Side-chain swaps in a minibinder against an Acinetobacter FAS1-like dehydratase domain-containing protein

The starting design is an 83-residue helical minibinder that lays its second helix across strands and loops of the target, a FAS1-like dehydratase domain-containing protein from Acinetobacter. Its first and third helices add further contacts. All structures and binding outcomes here are computed predictions, and none has been measured.

Target sequence: MNNFEAWIGKKEVYHDVCNDKPIGMMQALLNQYGQPIDELPLLFHWLYFLPVVNQSELAEDGHPHKGSFLPPIPFPKRMWAGGRLKFHAPIRVNQQLRRESEILNVEFKQGRSGDLYFVTVQHSIFADDVLAIVEEHDIVYREATSNLQNKGSTQASEKPKAPERSELPAKNYSYKKSYPVTTPTLFRYSALTFNGHKIHYDRSYCTQIEGYPGLVVHGPLLATLLLHFLTQEYPDKQVESFEFRAVKPVFDFNEFYVCGDIQEQDGELWIEHVDGQTAMQAKVSFK

Starting design: GITRYTLRKERVDASKEFDRINSDPMWEFLMIEFMMEDYDALQALEAGEGGPTDEQLEALAARFRADLAEFMAEAEEEKRRKQ

Modelled complex:
Amino acid sequence: MNNFEAWIGKKEVYHDVCNDKPIGMMQALLNQYGQPIDELPLLFHWLYFLPVVNQSELAEDGHPHKGSFLPPIPFPKRMWAGGRLKFHAPIRVNQQLRRESEILNVEFKQGRSGDLYFVTVQHSIFADDVLAIVEEHDIVYREATSNLQNKGSTQASEKPKAPERSELPAKNYSYKKSYPVTTPTLFRYSALTFNGHKIHYDRSYCTQIEGYPGLVVHGPLLATLLLHFLTQEYPDKQVESFEFRAVKPVFDFNEFYVCGDIQEQDGELWIEHVDGQTAMQAKVSFK
Amino acid sequence: GITRYTLRKERVDASKEFDRINSDPMWEFLMIEFMMEDYDALQALEAGEGGPTDEQLEALAARFRADLAEFMAEAEEEKRRKQ
Repeated sequence: MNNFEAWIGKKEVYHDVCNDKPIGMMQALLNQYGQPIDELPLLFHWLYFLPVVNQSELAEDGHPHKGSFLPPIPFPKRMWAGGRLKFHAPIRVNQQLRRESEILNVEFKQGRSGDLYFVTVQHSIFADDVLAIVEEHDIVYREATSNLQNKGSTQASEKPKAPERSELPAKNYSYKKSYPVTTPTLFRYSALTFNGHKIHYDRSYCTQIEGYPGLVVHGPLLATLLLHFLTQEYPDKQVESFEFRAVKPVFDFNEFYVCGDIQEQDGELWIEHVDGQTAMQAKVSFK
Repeated sequence: GITRYTLRKERVDASKEFDRINSDPMWEFLMIEFMMEDYDALQALEAGEGGPTDEQLEALAARFRADLAEFMAEAEEEKRRKQ
């Protein structure tokens, strides 16, 4: 009954158009509204191919029901754990978009923090039939945390204290930027991605069902911030590849920095909590 | 005695060594979980009254090294099986 490996190799195709309105709205979220729009900024392709279903087809967590393309894994906690992207060609406003998707792997593992399923999906995105982006998307499904564990762990929902005697070599900062997140920020990004997952807007659901101490900032928004500030600071660098990995969740009450350590041919990017802990780590390469 | 610098450096070295052994995305996720558990354990010791004793730091380091050896062996074995 648990042969979710049967989903490996399953494919689907979606079509869209690179309309400029989602770009302008995302630019507004990034404090960039009103700038000319010609090329799709990096990671703005996540604003297309939205998962539109009727309200009656939403699961309790606010996602569409599983099992049409993604395997119907019965674990309630879902997270975007990370991904690997290669940028082959620009996408331009008004181009016709096609996304070809395939389930590359479905794997069960008894991890140190409990059982999980690890699912990797590949997306190939074409703009006017030219391959523009190849992306591998890592999804983790986990069992719910018990209320007793949540009571113990959520008492530590205060900001973690920075290590007072940290003597590890500090990361080098080519830049270190602030981006304050508020509940309207989370709402706007959920709306732009048509992402109904309640962890981003339903505080009662977060604390009572999924065991989070607050609203969760979207992993893809954090990744988008990483490349946004990179391109602002290094507009002449052309990103060839980007790989990112979630490390620690960011909640709506957290303060964080968007950081980069940039070299000639590559760089390290990360989201850093105000206490110095890494929330997301990434690598980038340049053409 | 073992120092906090040595403990933290061992974690950095372990992460780099793991990248050479197994770069599978699921195993990278599992490695991050492993490292976060160890980091949390060190933070808990540092938050205690008076900070950690040398004996507590040595016990944490010994536990880390043993657990890491098991984790690396499992990751290497799975990589071989998939080849």

The binder's second helix meets both nonpolar target residues, including Leu116, Phe118, Val140 and Val247, and basic ones, including Lys109, Arg112, Arg142 and Arg245. Its first helix rests against the target loop around Leu168. Each candidate is made from, and compared with, the best design so far, called the current lead.

1. What happens with Arg4Pro in the binder's first helix and Asp38Phe in its second? The pair brings a predicted gain, and this candidate becomes the current lead. Neither position holds a lasting contact with the target before or after, so the contacts do not explain the gain, and neither swap can be credited alone.

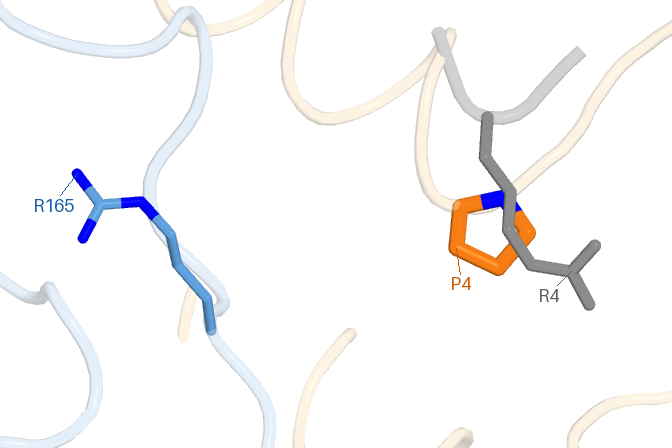
Arg4Pro is shown near target Arg165, with the old side chain in gray, the new one in orange and the target in blue. Only one of the repeated predictions is pictured each time, with dashes for its possible hydrogen bonds; a bond that most other predictions lack is treated as absent in the text.

2. How does Phe34Ala, in the second helix, fare? It scores below the current lead and is dropped. The phenylalanine ring lies against target Arg112, which alanine hardly reaches. Binder Met26 also loses its contact with target Lys109, although binder Asp40 gains a salt bridge to target Lys248. Removing so much bulk may alter how the helix sits.

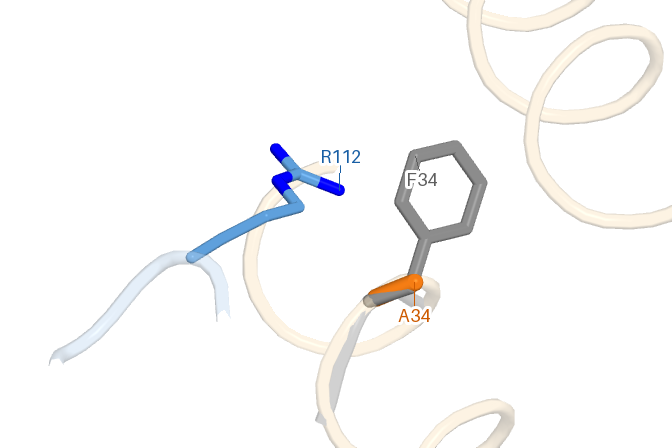
Phe34Ala is shown with target Arg112.

3. What does reversing a second-helix charge with Glu33Arg do? It causes a large predicted loss, so the glutamate stays. Binder Glu33 forms a salt bridge with target Arg142, whereas the arginine version cannot be placed reliably on the target. A likely reason is that attraction between opposite charges has turned into repulsion.

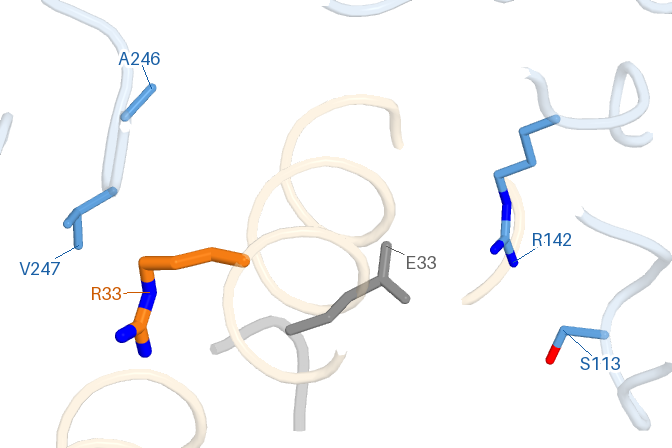
Glu33Arg is shown among target Ser113, Arg142, Ala246 and Val247.

4. What about Asp40Gln, farther along that helix? This swap is predicted to be strongly deleterious and is discarded. The aspartate has no persistent partner on the target, yet with glutamine the binder's placement becomes uncertain. The negative charge may matter near such a basic surface, but the contacts give no direct explanation.

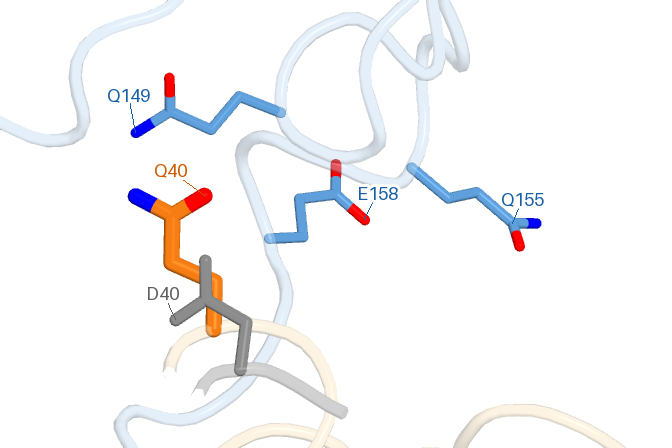
Asp40Gln is shown with target Gln149, Gln155 and Glu158.

5. How does the neighboring swap Tyr39Glu compare? It scores above the current lead and is carried forward. Tyrosine rests against target Gln277, and glutamate keeps that contact while adding a hydrogen bond. A carboxylate is a good hydrogen-bond acceptor, which plausibly makes it a better partner for this polar residue.

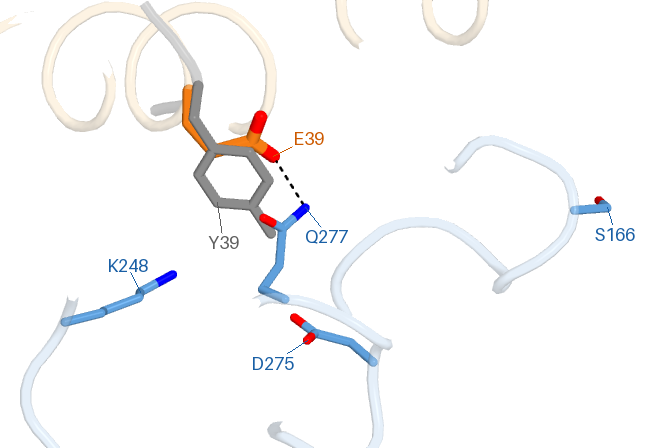
Tyr39Glu is shown with target Ser166, Lys248, Asp275 and Gln277.

6. What follows from Glu46Arg, late in the second helix? It is predicted to be neutral and is not kept. Glutamate sits near the similarly charged target Glu167, while arginine forms a salt bridge with it and hydrogen bonds to the backbone of target Lys161 and Ala162. Binder Pro4 also meets Glu167. However, binder Val12 leaves target Pro169, binder Asp19 loses a salt bridge to target Arg245, and binder Glu39 loses its hydrogen bond. These changes may cancel out.

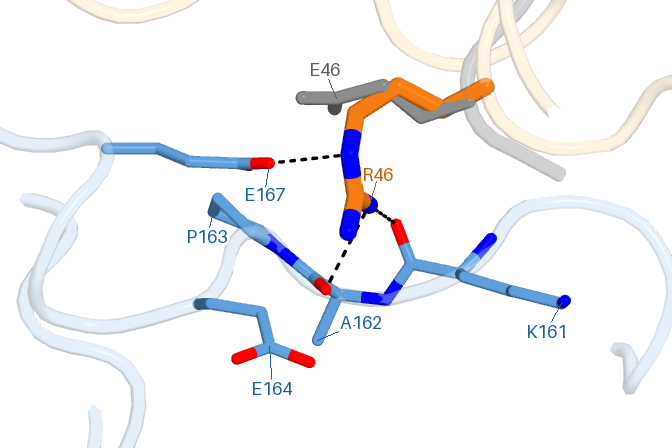
Glu46Arg is shown with target Lys161, Ala162, Pro163, Glu164 and Glu167.

7. What if the second helix takes Phe29Tyr and Leu30Trp together? The candidate scores far below the current lead, and both swaps are dropped. Binder Phe29 nestles among target Met79, Ala81, Leu116, Phe118 and Val140, and tyrosine retains all but Met79. Tryptophan, like leucine, leans on target Lys109. Elsewhere, the salt bridges from binder Asp19 to target Arg245 and binder Glu37 to target Arg112 disappear, as does the close fit of binder Asp67 against Arg112. A hydroxyl in a nonpolar patch, the bulkier tryptophan, or both could be responsible.

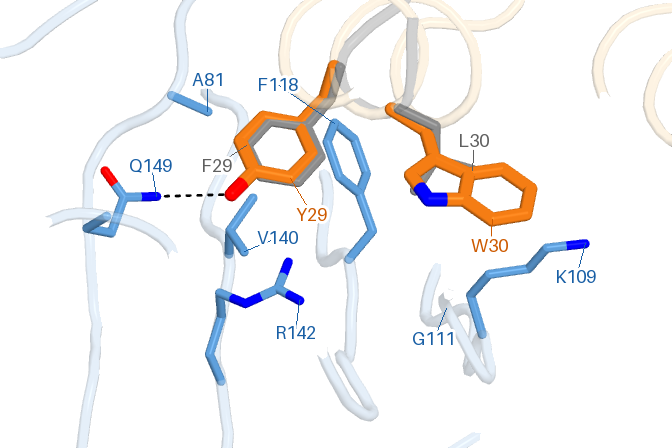
Phe29Tyr and Leu30Trp are shown with target residues including Ala81, Lys109, Phe118 and Val140.

8. Where does Thr6Glu, in the first helix, land? It scores level with the current lead, which stays in place. Neither side chain engages the target consistently. The salt bridge from binder Asp19 to target Arg245 is lost here too, suggesting that it is dispensable.

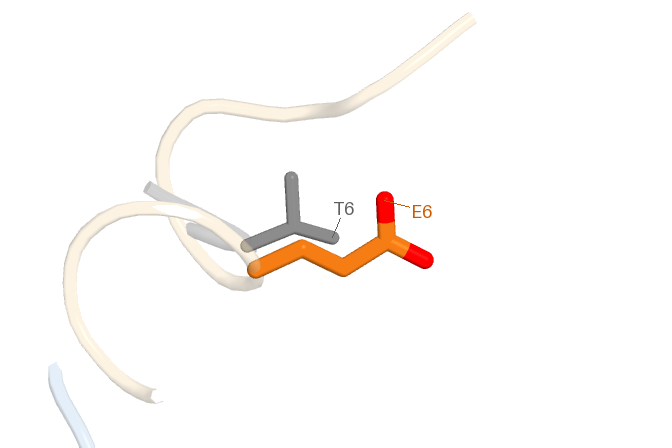
Thr6Glu is shown with no target residue close enough to draw.

9. What is the effect of Met36Asn in the second helix? It is predicted to be beneficial and joins the current lead. Methionine lies against target Val247 and Lys248. Asparagine stays in touch with Lys248 and makes a hydrogen bond to the backbone of Val247. Even a nonpolar residue offers polar backbone groups, and a short amide seems well suited to this one.

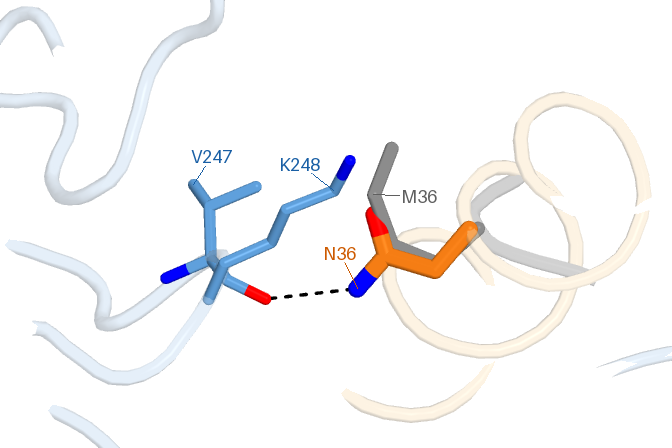
Met36Asn is shown with target Val247 and Lys248.

10. How does the third helix respond to Glu78Asp? The prediction is essentially unchanged, and the swap is set aside. Both acids sit near target Glu107, so shortening the side chain leaves the same pairing of negative charges.

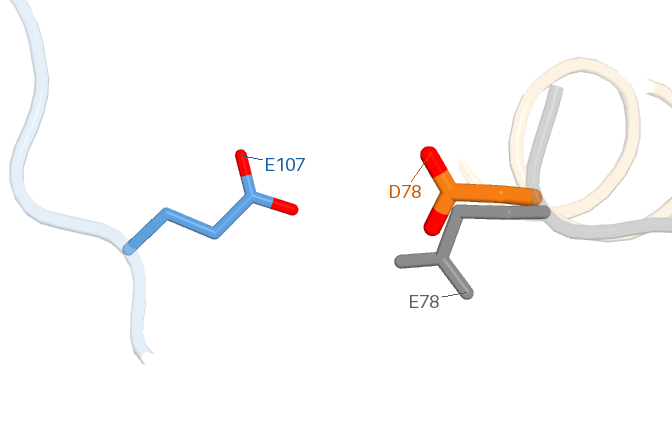
Glu78Asp is shown with target Glu107.

11. Back in the second helix, what does Glu46Trp bring? There is no clear predicted gain or loss, so Glu46 remains. Tryptophan removes the negative charge near target Glu167 and rests on target Lys161, while binder Arg8 gains a salt bridge to Glu167. As with arginine here, new contacts with this loop appear to add little overall.

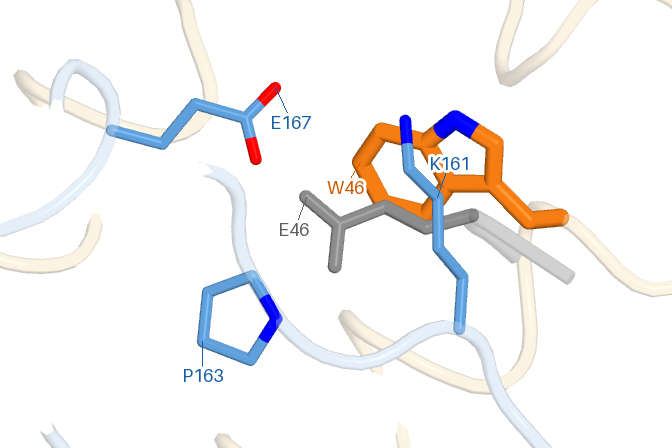
Glu46Trp is shown with target Lys161, Pro163 and Glu167.

12. What happens to the design with Pro4Ala in the first helix? It scores about the same, and proline is retained. In the current lead, proline lies against target Glu167, which alanine only grazes. Neither that contact nor the rigid proline ring seems essential.

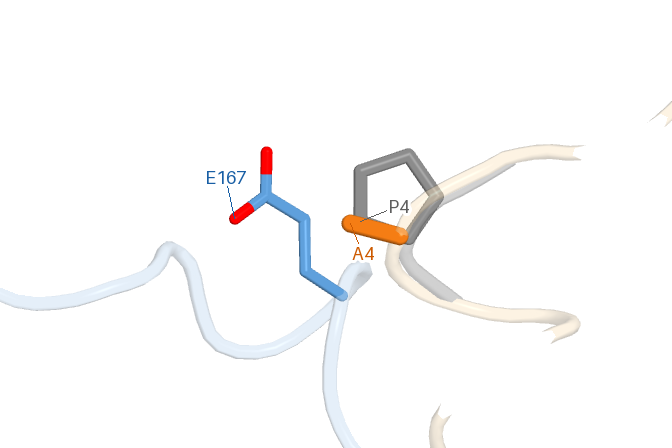
Pro4Ala is shown with target Glu167.

13. How does Ile32Val, in the second helix, turn out? The swap is predicted to be neutral and is not adopted. Isoleucine spans target Arg245 and Val247, while the smaller valine reaches only Val247. Binder Glu28 also stops resting against Arg245 and is no longer near the negative target Glu243. A smaller branched, nonpolar side chain apparently suffices.

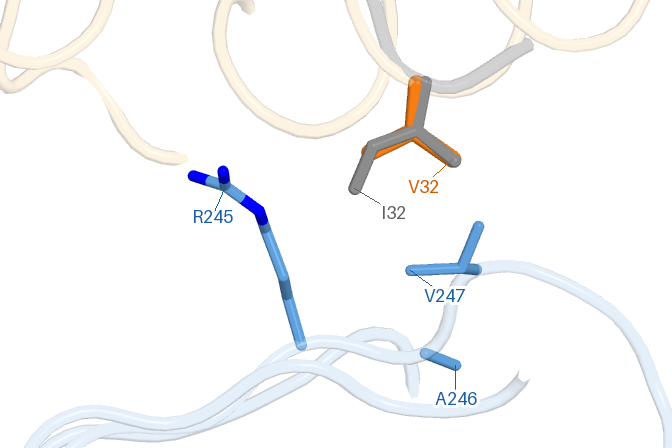
Ile32Val is shown with target Arg245, Ala246 and Val247.

14. What comes of Arg11Met in the first helix? It scores on a par with the current lead, which keeps its arginine. That side chain only brushes target Gln277, and methionine finds no regular partner, so there was probably little to lose.

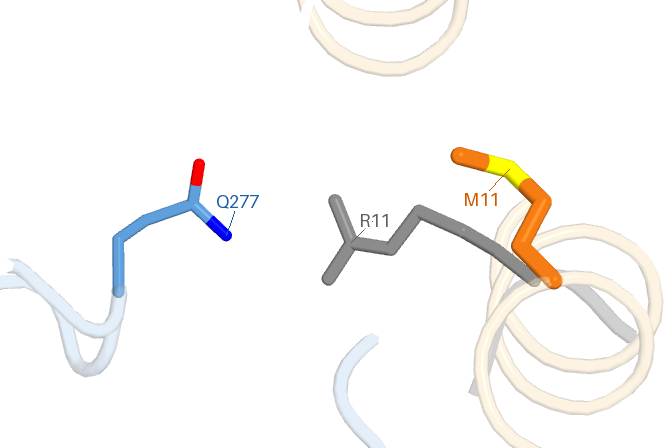
Arg11Met is shown with target Gln277.

15. What about combining Glu28Asp in the second helix with Lys82Gly in the third? Together they are predicted to be neutral, and neither is kept. Aspartate preserves the glutamate's close contact and salt bridge with target Arg245, and remains near the acidic target Glu243. Glycine gives up the lysine's salt bridge to target Glu107. That bridge may matter little, though the swaps are not tested separately.

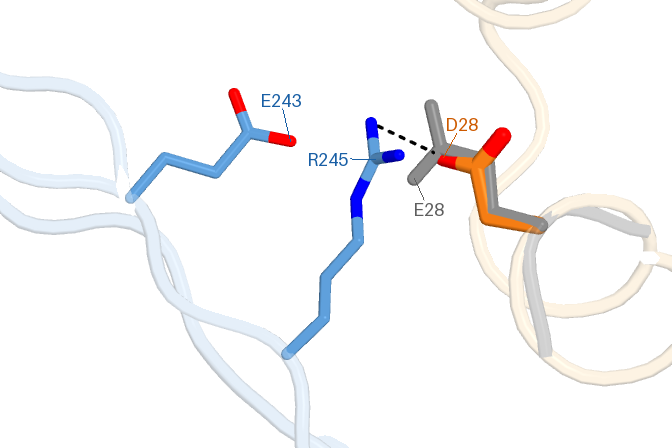
Glu28Asp is shown with target Glu243 and Arg245.

16. How does Phe34Gln, in the second helix, compare? It scores about even with the current lead, so phenylalanine stays. Glutamine does not maintain the ring's contact with target Arg112. Losing that contact is therefore unlikely to explain the alanine result alone, and the position may simply need a side chain of some size.

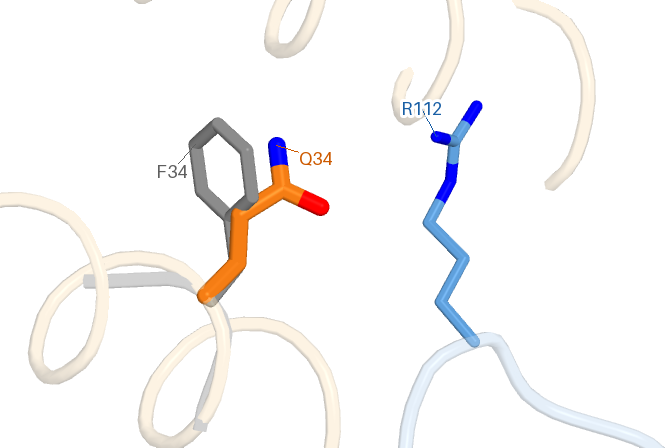
Phe34Gln is shown with target Arg112.

The best design overall is candidate 9, which carries Arg4Pro, Met36Asn, Asp38Phe and Tyr39Glu. It scores far above the starting design, and its interface is predicted with confidence.

Final design: GITPYTLRKERVDASKEFDRINSDPMWEFLMIEFMNEFEDALQALEAGEGGPTDEQLEALAARFRADLAEFMAEAEEEKRRKQ

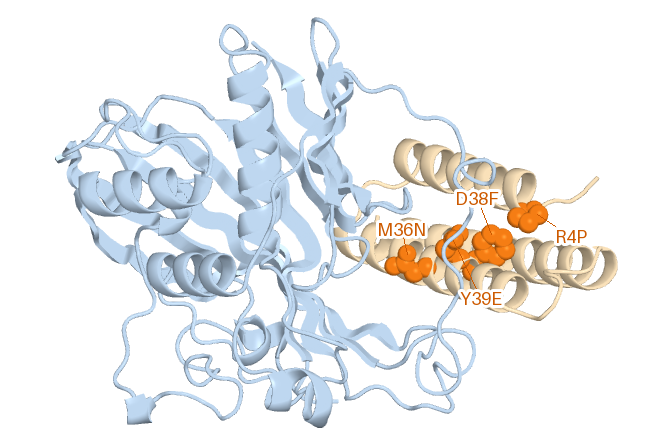
The final complex is shown with the target in pale blue, the binder in pale orange and the side chains that differ from the start as orange spheres.

For this target, the predictions favor an interface carried by the binder's second helix. Binder Pro25, Met26 and Phe29 cover the patch around target Phe118, and either isoleucine or valine at position 32 meets target Val247. Around this nonpolar center, they favor an acid at binder position 33 facing target Arg142, asparagine at 36 for the backbone of target Val247, and glutamate at 39 for target Gln277. Binder position 34 accepts phenylalanine or glutamine. Arg4Pro and Asp38Phe are favored as a pair, for unclear reasons, and alanine serves about as well as proline.

The predictions argue against a positive charge at binder position 33, alanine at 34, glutamine in place of Asp40, and enlarging Phe29 and Leu30 together to tyrosine and tryptophan. They are largely indifferent to the swaps tried at binder positions 6, 11, 46 and 78, even where those swaps add contacts.